A nanobody against a probable thymidylate kinase from Methanosphaera cuniculi

A phenylalanine on one of the target's helices was the most distinctive residue of this site, an aromatic ring among mostly charged and polar neighbours. The target was a probable thymidylate kinase from Methanosphaera cuniculi, possibly just one domain of it, and the binder was a nanobody. All structures and binding effects described here were inferred by computation, not observed in an experiment.

Target sequence: MYIVLEGIDGSGKSTQIQLLKENLENKGYNVTIVEEPTDSDIGRIIRERLKDPEAVEKVHQIINALLFAADRLTHKKLIDDVKHDPENIIISDRSYLSSIAYQNDDVITTQWIEIINKYMPKPDLTILLDINEKEALKRCADDVSEAFEYEEFLKITREKYLKLSEFAQMKRVDASLNRTKLQDKILGIIYEELDI

Starting nanobody: QVQLVESGGGLVQAGGSLRLSCAASGYTFSDYDIGWFRQAPGKEREGVAAMIGMKGHTLYADSVKGRFTISRDKGKNTVYLQMDSLKPEDTATYYCAAAGEDEPFSEAGQWGQGTQVTVSS

The two are predicted to dock like this:
Amino acid sequence: MYIVLEGIDGSGKSTQIQLLKENLENKGYNVTIVEEPTDSDIGRIIRERLKDPEAVEKVHQIINALLFAADRLTHKKLIDDVKHDPENIIISDRSYLSSIAYQNDDVITTQWIEIINKYMPKPDLTILLDINEKEALKRCADDVSEAFEYEEFLKITREKYLKLSEFAQMKRVDASLNRTKLQDKILGIIYEELDI
Amino acid sequence: QVQLVESGGGLVQAGGSLRLSCAASGYTFSDYDIGWFRQAPGKEREGVAAMIGMKGHTLYADSVKGRFTISRDKGKNTVYLQMDSLKPEDTATYYCAAAGEDEPFSEAGQWGQGTQVTVSS
Repeated sequence: MYIVLEGIDGSGKSTQIQLLKENLENKGYNVTIVEEPTDSDIGRIIRERLKDPEAVEKVHQIINALLFAADRLTHKKLIDDVKHDPENIIISDRSYLSSIAYQNDDVITTQWIEIINKYMPKPDLTILLDINEKEALKRCADDVSEAFEYEEFLKITREKYLKLSEFAQMKRVDASLNRTKLQDKILGIIYEELDI
Repeated sequence: QVQLVESGGGLVQAGGSLRLSCAASGYTFSDYDIGWFRQAPGKEREGVAAMIGMKGHTLYADSVKGRFTISRDKGKNTVYLQMDSLKPEDTATYYCAAAGEDEPFSEAGQWGQGTQVTVSS
């Protein structure tokens, strides 16, 4: 089974993914967590490129979209090998839907992102951890000197996720809930949608 | 006060095509996201296609990708849904909706009256 968690930075995805691993392993599943950017050489290049705040030209944004697509593909075999095995669960922290939410603009269109990612297996379930951008910013332990500009970026990205969720098959949950209540909701969705 | 009027629905055989129109009165669409939704009897309303932002980025439901195309004509203040390769499963009432850029359609959208699309096998 291939499960994806999506959401803006500060939505608590990493914490919930670790709790999901523990809870699903306690039910007898083999759980593998994958992250984007990956541990690949391509993932390392992406991490270096994301440190450059000056890479605002459209050609650099196109390169990053292509690098994310290529990096994501490094996990294709892992996902394909176990996706149909009822004892194995892949939990991904982000997917191509993150590329739509974060990178989409007048050049990097939704259709183009879908085309360059078309060889990835489709998730069996995607869950959107939805949180207000002000709450998300409070959870991010970053320099407050640029908090207004980062808050606006989170707001725009959240809006893209919300609109996307009305046209993509995502299950939205309120990520402002406390850790335990949020995990209970996520598990409830997984048990119902995947019949486990 | 945006008023939305859908047109172009009708009866069509499977594999056929229809073009739906959504005309706005009183305002331009420049400040709104525009979406097409549908509701079959006994089912919840679902998103079909949307045009997002001033630059007109498009979103599609998986069930209609490659068959449906959303477009707009700024001069006529109209958004279109071209529906090709229609299937019986596409039978529904189709609604046009307008929402502000920071609001979901389902929670804060302004909705048209709907137009019926029936696809016979």

Numbering runs sequentially along each chain, without an antibody scheme. That phenylalanine, the target's F167, lay against the binder's F37, A50, L59 and F105. Nearby, the target's K163 formed a salt bridge with D33 of CDR1, and its E166 hydrogen-bonded to CDR3. CDR2 reached across to the target's stretch from D105 to Q111, while framework K65 paired with the target's E114. Each mutant was built on the best design so far, the working design, and compared with it.

The first mutant, G100→D with F105→I in CDR3, was expected to hurt binding. G100 had only grazed the target's K163, whereas F105 had rested on the target's E166 and F167 and hydrogen-bonded to E166 through its backbone. The mutant could not be placed reliably. Losing the ring or giving the glycine a charged side chain could each have been responsible.

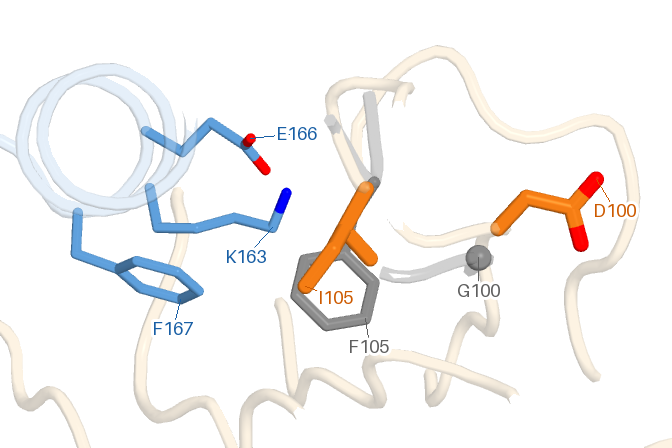
G100→D and F105→I with the target's K163, E166 and F167; old side chains are gray, new ones orange and target residues blue. The close-ups each come from a single predicted structure, whose polar contacts are dashed; the text counts only contacts that most of the models share.

D33→E in CDR1 with M54→K in CDR2 was expected to help, and became the working design. Position 33 kept its salt bridge to the target's K163, and neither residue at 54 made a steady contact. The longer glutamate may have reached the lysine more comfortably, but the contacts did not explain the gain or say which mutation supplied it.

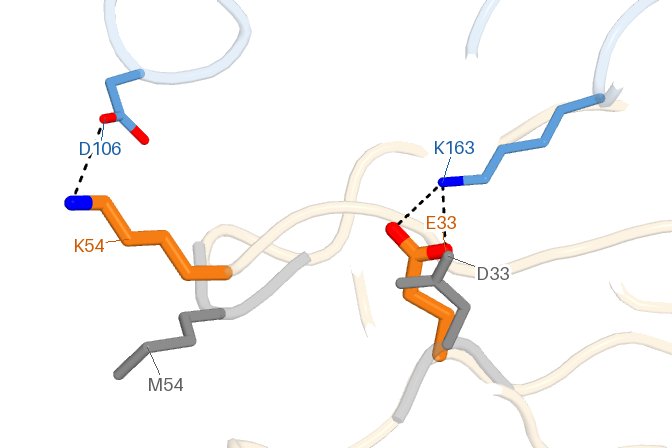
D33→E and M54→K with the target's D106 and K163.

E33→T in CDR1 with S106→G in CDR3 was expected to hurt badly. Threonine lacked the charge for the salt bridge to the target's K163, and glycine lacked the hydroxyl that S106 had offered the target's E166. With both gone, no dependable binding mode emerged.

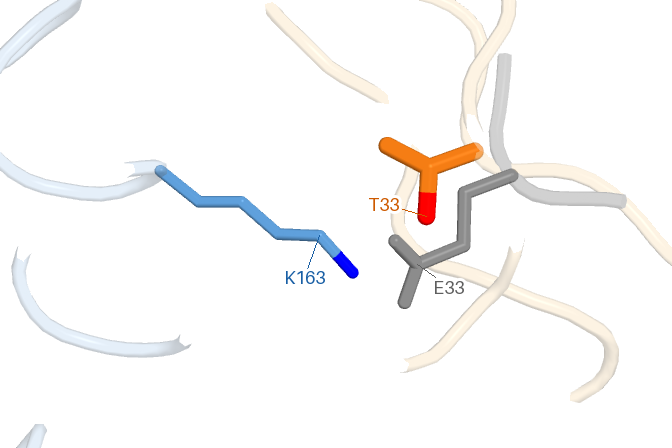
E33→T with the target's K163.

A large loss was also expected from A50→W in CDR2 with P104→K in CDR3. The little methyl of A50 had sat against the target's F167, while P104 had only brushed the target's E166. The mutant's position was uncertain, but I suspect there was no room for a tryptophan beside F167.

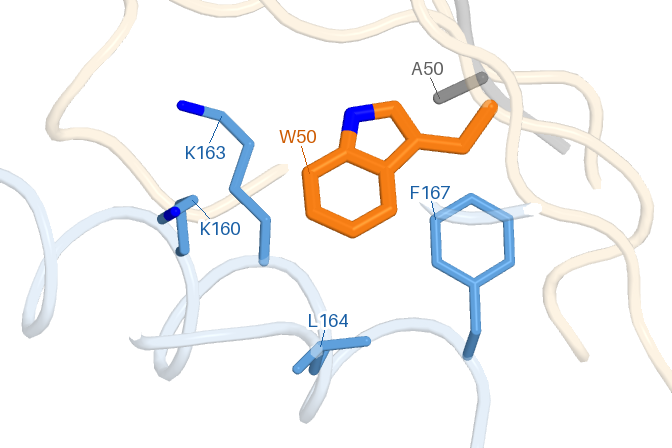
A50→W with the target's K160, K163, L164 and F167.

L59→F in CDR2 with F105→L in CDR3 was expected to hurt severely. Both original side chains had touched the target's F167, and the mutant found no convincing fit. Since the pair merely exchanged a leucine and a phenylalanine, the result suggested that shape mattered here as well as hydrophobicity.

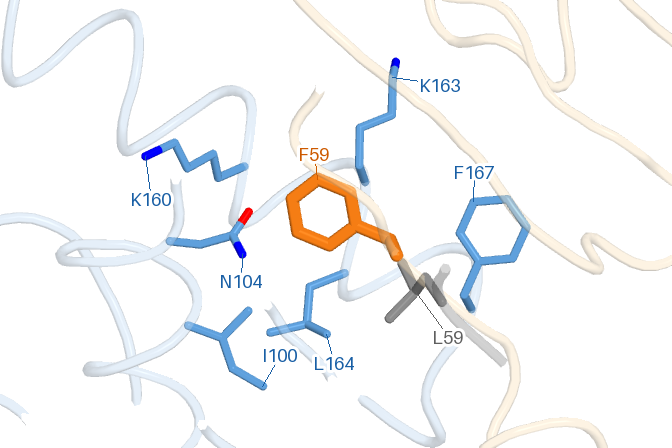
L59→F with the target's K163, L164, F167 and nearby residues.

F105→L with S106→M, both in CDR3, was expected to do great harm. This removed the ring lying on the target's F167 and the hydroxyl bonded to its E166, and left the complex ill defined. The backbone bonds from both positions to E166 may have suffered too, if the loop shifted.

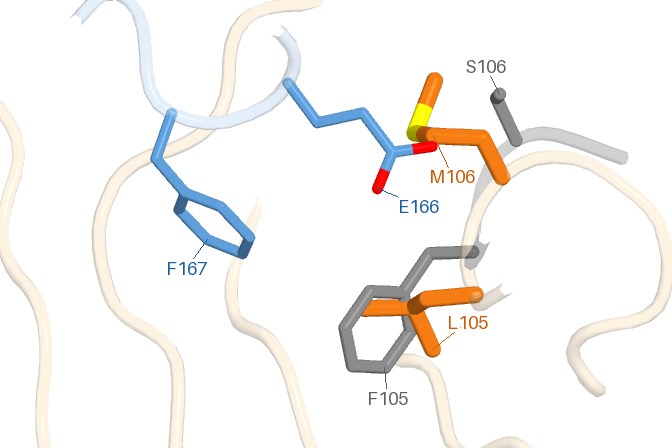
F105→L and S106→M, laid onto the earlier design's pose, with the target's E166 and F167.

H57→Y in CDR2, combined with F105→L, was expected to hurt heavily. H57 had hydrogen-bonded to the backbone of the target's D105 and lain against that residue and T109. Tyrosine may have been too long for the spot, but the mutant gave no trustworthy model, and the missing ring at 105 could have accounted for the loss alone.

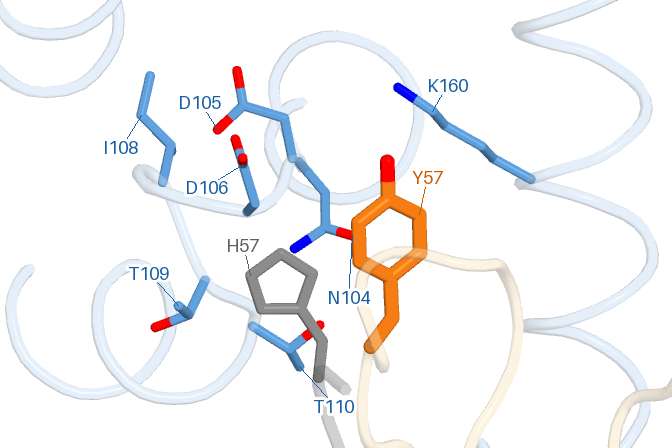
H57→Y with the target's D105, T109, T110 and nearby residues.

For L59→T in CDR2 with D102→E in CDR3, the expectation was a steep drop in binding. L59 had covered part of the target's F167, whereas D102 had scarcely reached the target's E159. No reliable complex resulted. The shorter, more polar threonine seemed the likelier cause, although a longer acid near E159 might also have been repelled.

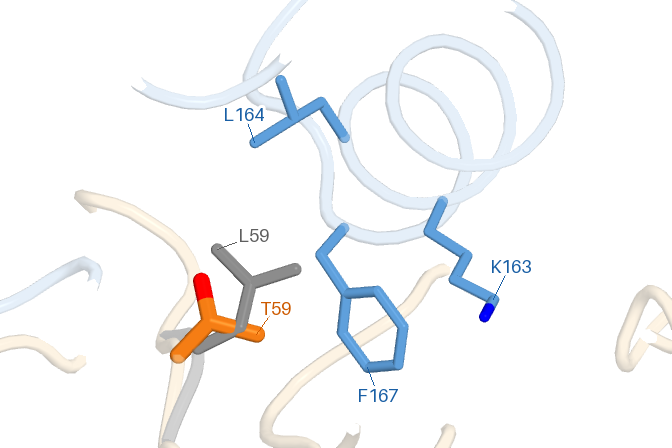
L59→T, laid onto the earlier design's pose, with the target's K163, L164 and F167.

H57→N in CDR2 with P104→R in CDR3 was expected to help, and both mutations were carried forward. N57 stayed against the target's T109 and traded the histidine's bond to the D105 backbone for one to the T110 backbone, a natural job for a small amide. R104 lay along the target's L162 and E166, where proline had made little contact. The binder's D62 also came to touch the target's K122.

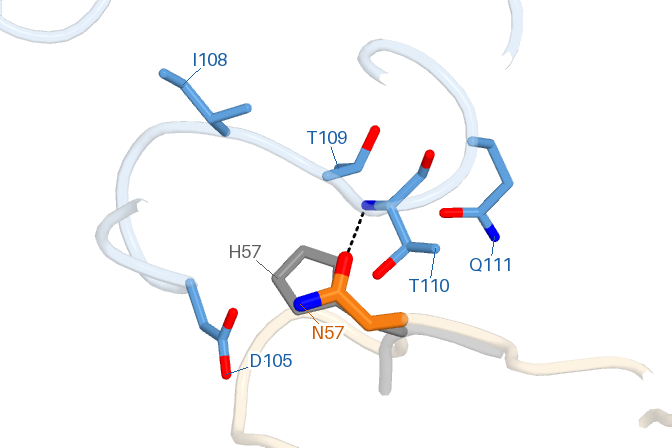
H57→N with the target's D105, I108, T109, T110 and Q111.

K55→Y in CDR2 with R104→P in CDR3 was expected to make little difference, so the working design stood. Tyrosine leaned on the target's D106 as lysine had, and proline kept the contact with the target's L162 while losing E166. This hinted that N57 had mattered more than the arginine in the previous gain, unless the tyrosine was compensating.

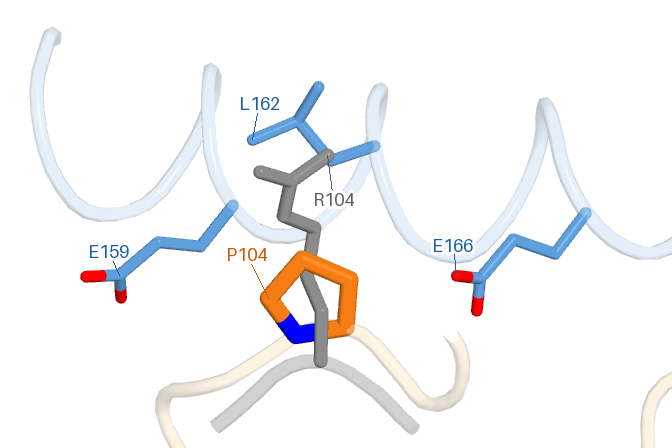
R104→P with the target's E159, L162 and E166.

L59→D in CDR2 with F105→I in CDR3 was expected to hurt greatly. L59 had nestled against the target's T110, L164 and F167, a largely nonpolar setting in which a carboxylate would be costly to bury. F167 also lost the binder's ring at 105, and the mutant had no well-defined placement.

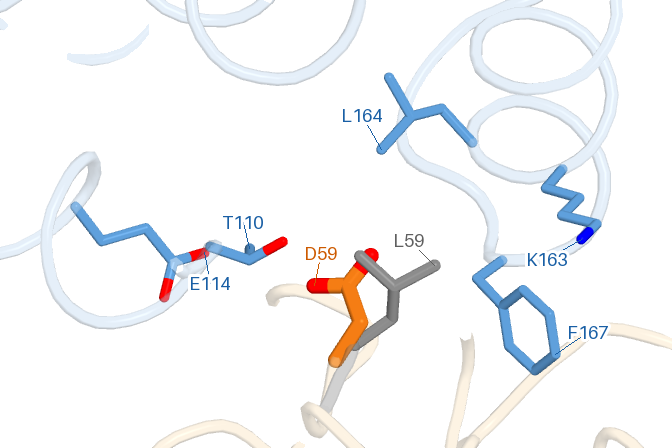
L59→D, laid onto the earlier design's pose, with the target's T110, L164, F167 and nearby residues.

Predicted binding fell sharply with T58→L in CDR2 and R104→Y in CDR3. Leucine could not replace the threonine's hydrogen bond to the target's Q111, and a rigid ring may have fitted poorly where arginine had lain along the target's L162 and E166. Without a credible model of the complex, I could not choose between these explanations.

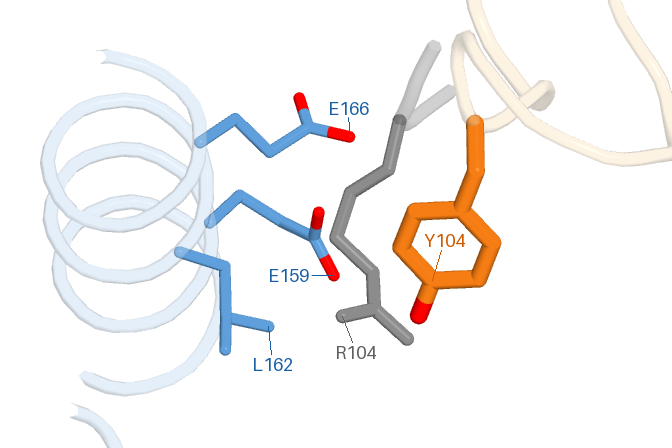
R104→Y, laid onto the earlier design's pose, with the target's E159, L162 and E166.

R104→S with S106→K, both in CDR3, was expected to help and gave the new working design. S104 still touched the target's L162, and its backbone now hydrogen-bonded to the target's E159. K106 gave up the serine's side-chain bond to the target's E166 but kept the backbone bond and rested against that glutamate, where a positive charge was plausibly welcome. The binder's L59 gained contact with the target's K163, though the binder's E107 drew near the like-charged E159.

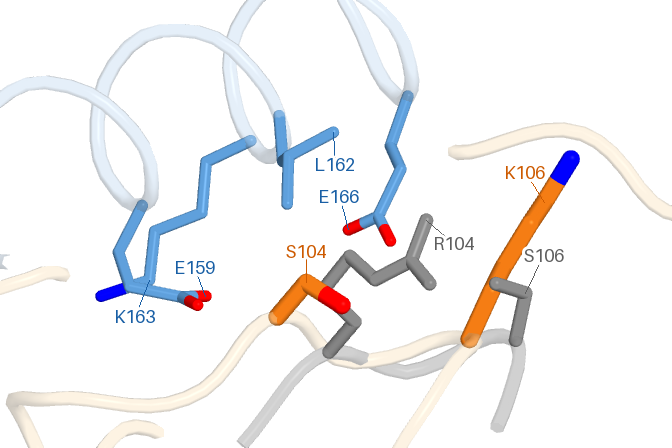
R104→S and S106→K with the target's E159, L162, K163 and E166.

Y32→K in CDR1 with S104→R in CDR3 was expected to hurt. Position 32 had no steady contact either way. R104 formed a salt bridge with the target's E159, but lost the backbone bond to it and approached the target's positive R158. Elsewhere, the binder's G56, N57 and F105 gained contacts, while K55 lost a backbone bond to the target's D106 and K106 stopped resting on the target's E166. The new salt bridge was evidently not enough, perhaps because of the neighbouring positive charge.

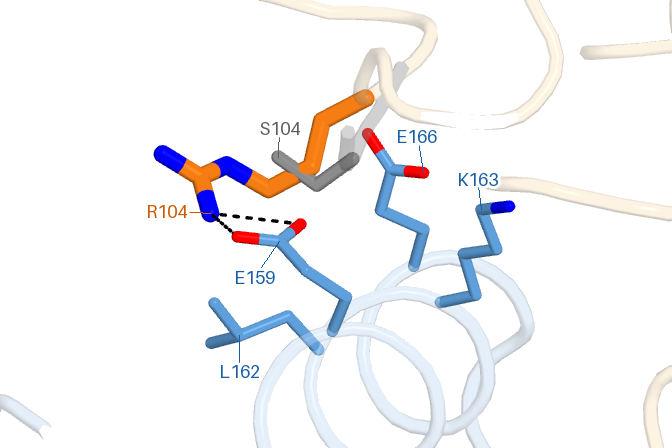
S104→R with the target's E159, L162, K163 and E166.

Two adjacent CDR2 mutations, T58→K and L59→T, were expected to hurt badly. T58 had bonded to the target's T110 through its backbone and to Q111 through its hydroxyl, while L59 had spanned the target's K163, L164 and F167. The mutant could not be positioned with any certainty, possibly because it disturbed the binder's hold on both parts of the site.

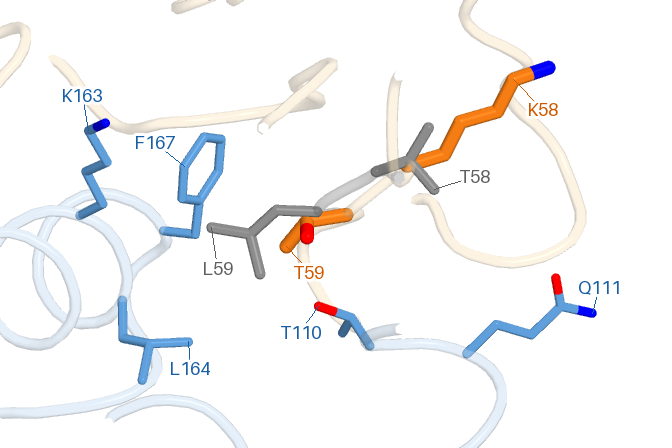
T58→K and L59→T with the target's T110, Q111, K163, L164 and F167.

I34→V in CDR1 with E103→I in CDR3 was expected to weaken binding. Position 34 made no steady contact, and position 103 only skimmed the target's E159 and K163 before and after, so the contacts offered no explanation. A lost long-range attraction to K163, or altered packing within the nanobody, was conceivable.

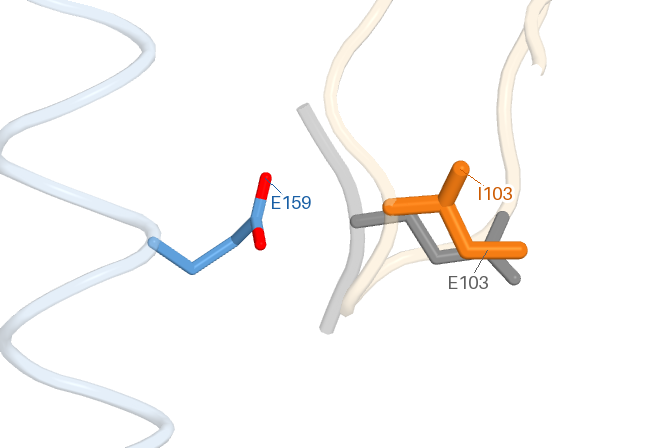
E103→I with the target's E159.

Considerable harm was expected from N57→L with L59→S in CDR2. In the working design, N57 hydrogen-bonded to the target's N104 and T110 and to the backbones of its D105 and T110, which a leucine side chain could not do. Serine, meanwhile, offered little to cover the target's L164 and F167. The modelled complex was unreliable.

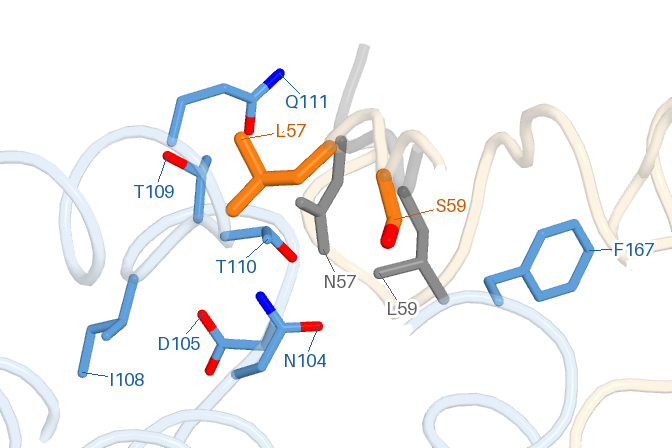
N57→L and L59→S, laid onto the earlier design's pose, with the target's N104, D105, T110, F167 and nearby residues.

E33→D in CDR1 with E103→V in CDR3 was expected to hurt. Aspartate kept the salt bridge to the target's K163, and valine stayed at the fringe of the target's E159 and K163. The binder's F105 gained contact with K163 and its E107 moved clear of E159, so the contacts did not account for the loss. The result was consistent with a preference for glutamate at either position.

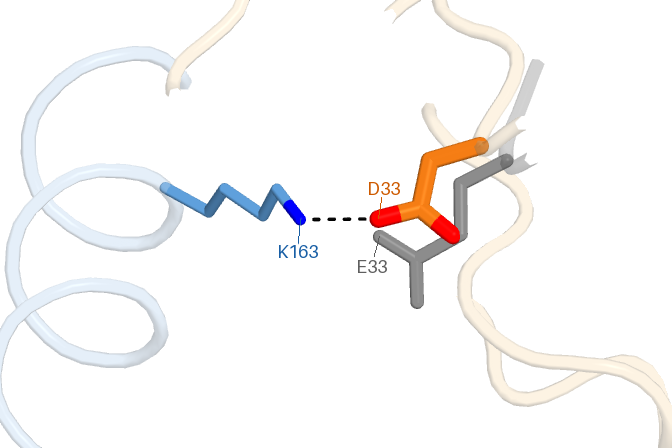
E33→D with the target's K163.

The best design overall therefore carried D33→E, M54→K, H57→N, P104→S and S106→K. It was predicted to bind far better than the starting nanobody, with an interface modelled at moderate confidence.

Final nanobody: QVQLVESGGGLVQAGGSLRLSCAASGYTFSDYEIGWFRQAPGKEREGVAAMIGKKGNTLYADSVKGRFTISRDKGKNTVYLQMDSLKPEDTATYYCAAAGEDESFKEAGQWGQGTQVTVSS

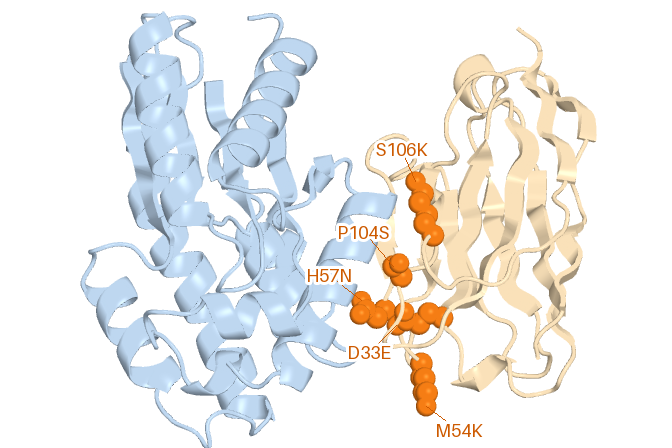
The final complex, with the target pale blue, the binder pale orange and side chains that differ from the start as orange spheres.

The predictions favored a closely fitted hydrophobic surround for the target's F167, made of the binder's F37, a small A50, leucine at 59 and phenylalanine at 105. Every mutant that changed 50, 59 or 105 was expected to hurt, although all mutations came in pairs and no single effect was isolated. Beside this patch, the predictions favored an acid at 33, probably glutamate, for the target's K163, and small hydrogen-bonding side chains, N57 and T58, for the target's stretch from N104 to Q111. In CDR3 they favored S104 together with K106, with the loop's backbone bonded to the target's E159 and E166. Framework K65 kept its salt bridge to the target's E114 but was never varied.

What the predictions argued against was bulk at 50, a polar or aromatic residue at 59, an aliphatic one at 105, and hydrophobic replacements at 57, 58 or 103. They also cautioned against adding a positive charge to reach the target's E159 without allowing for R158 beside it.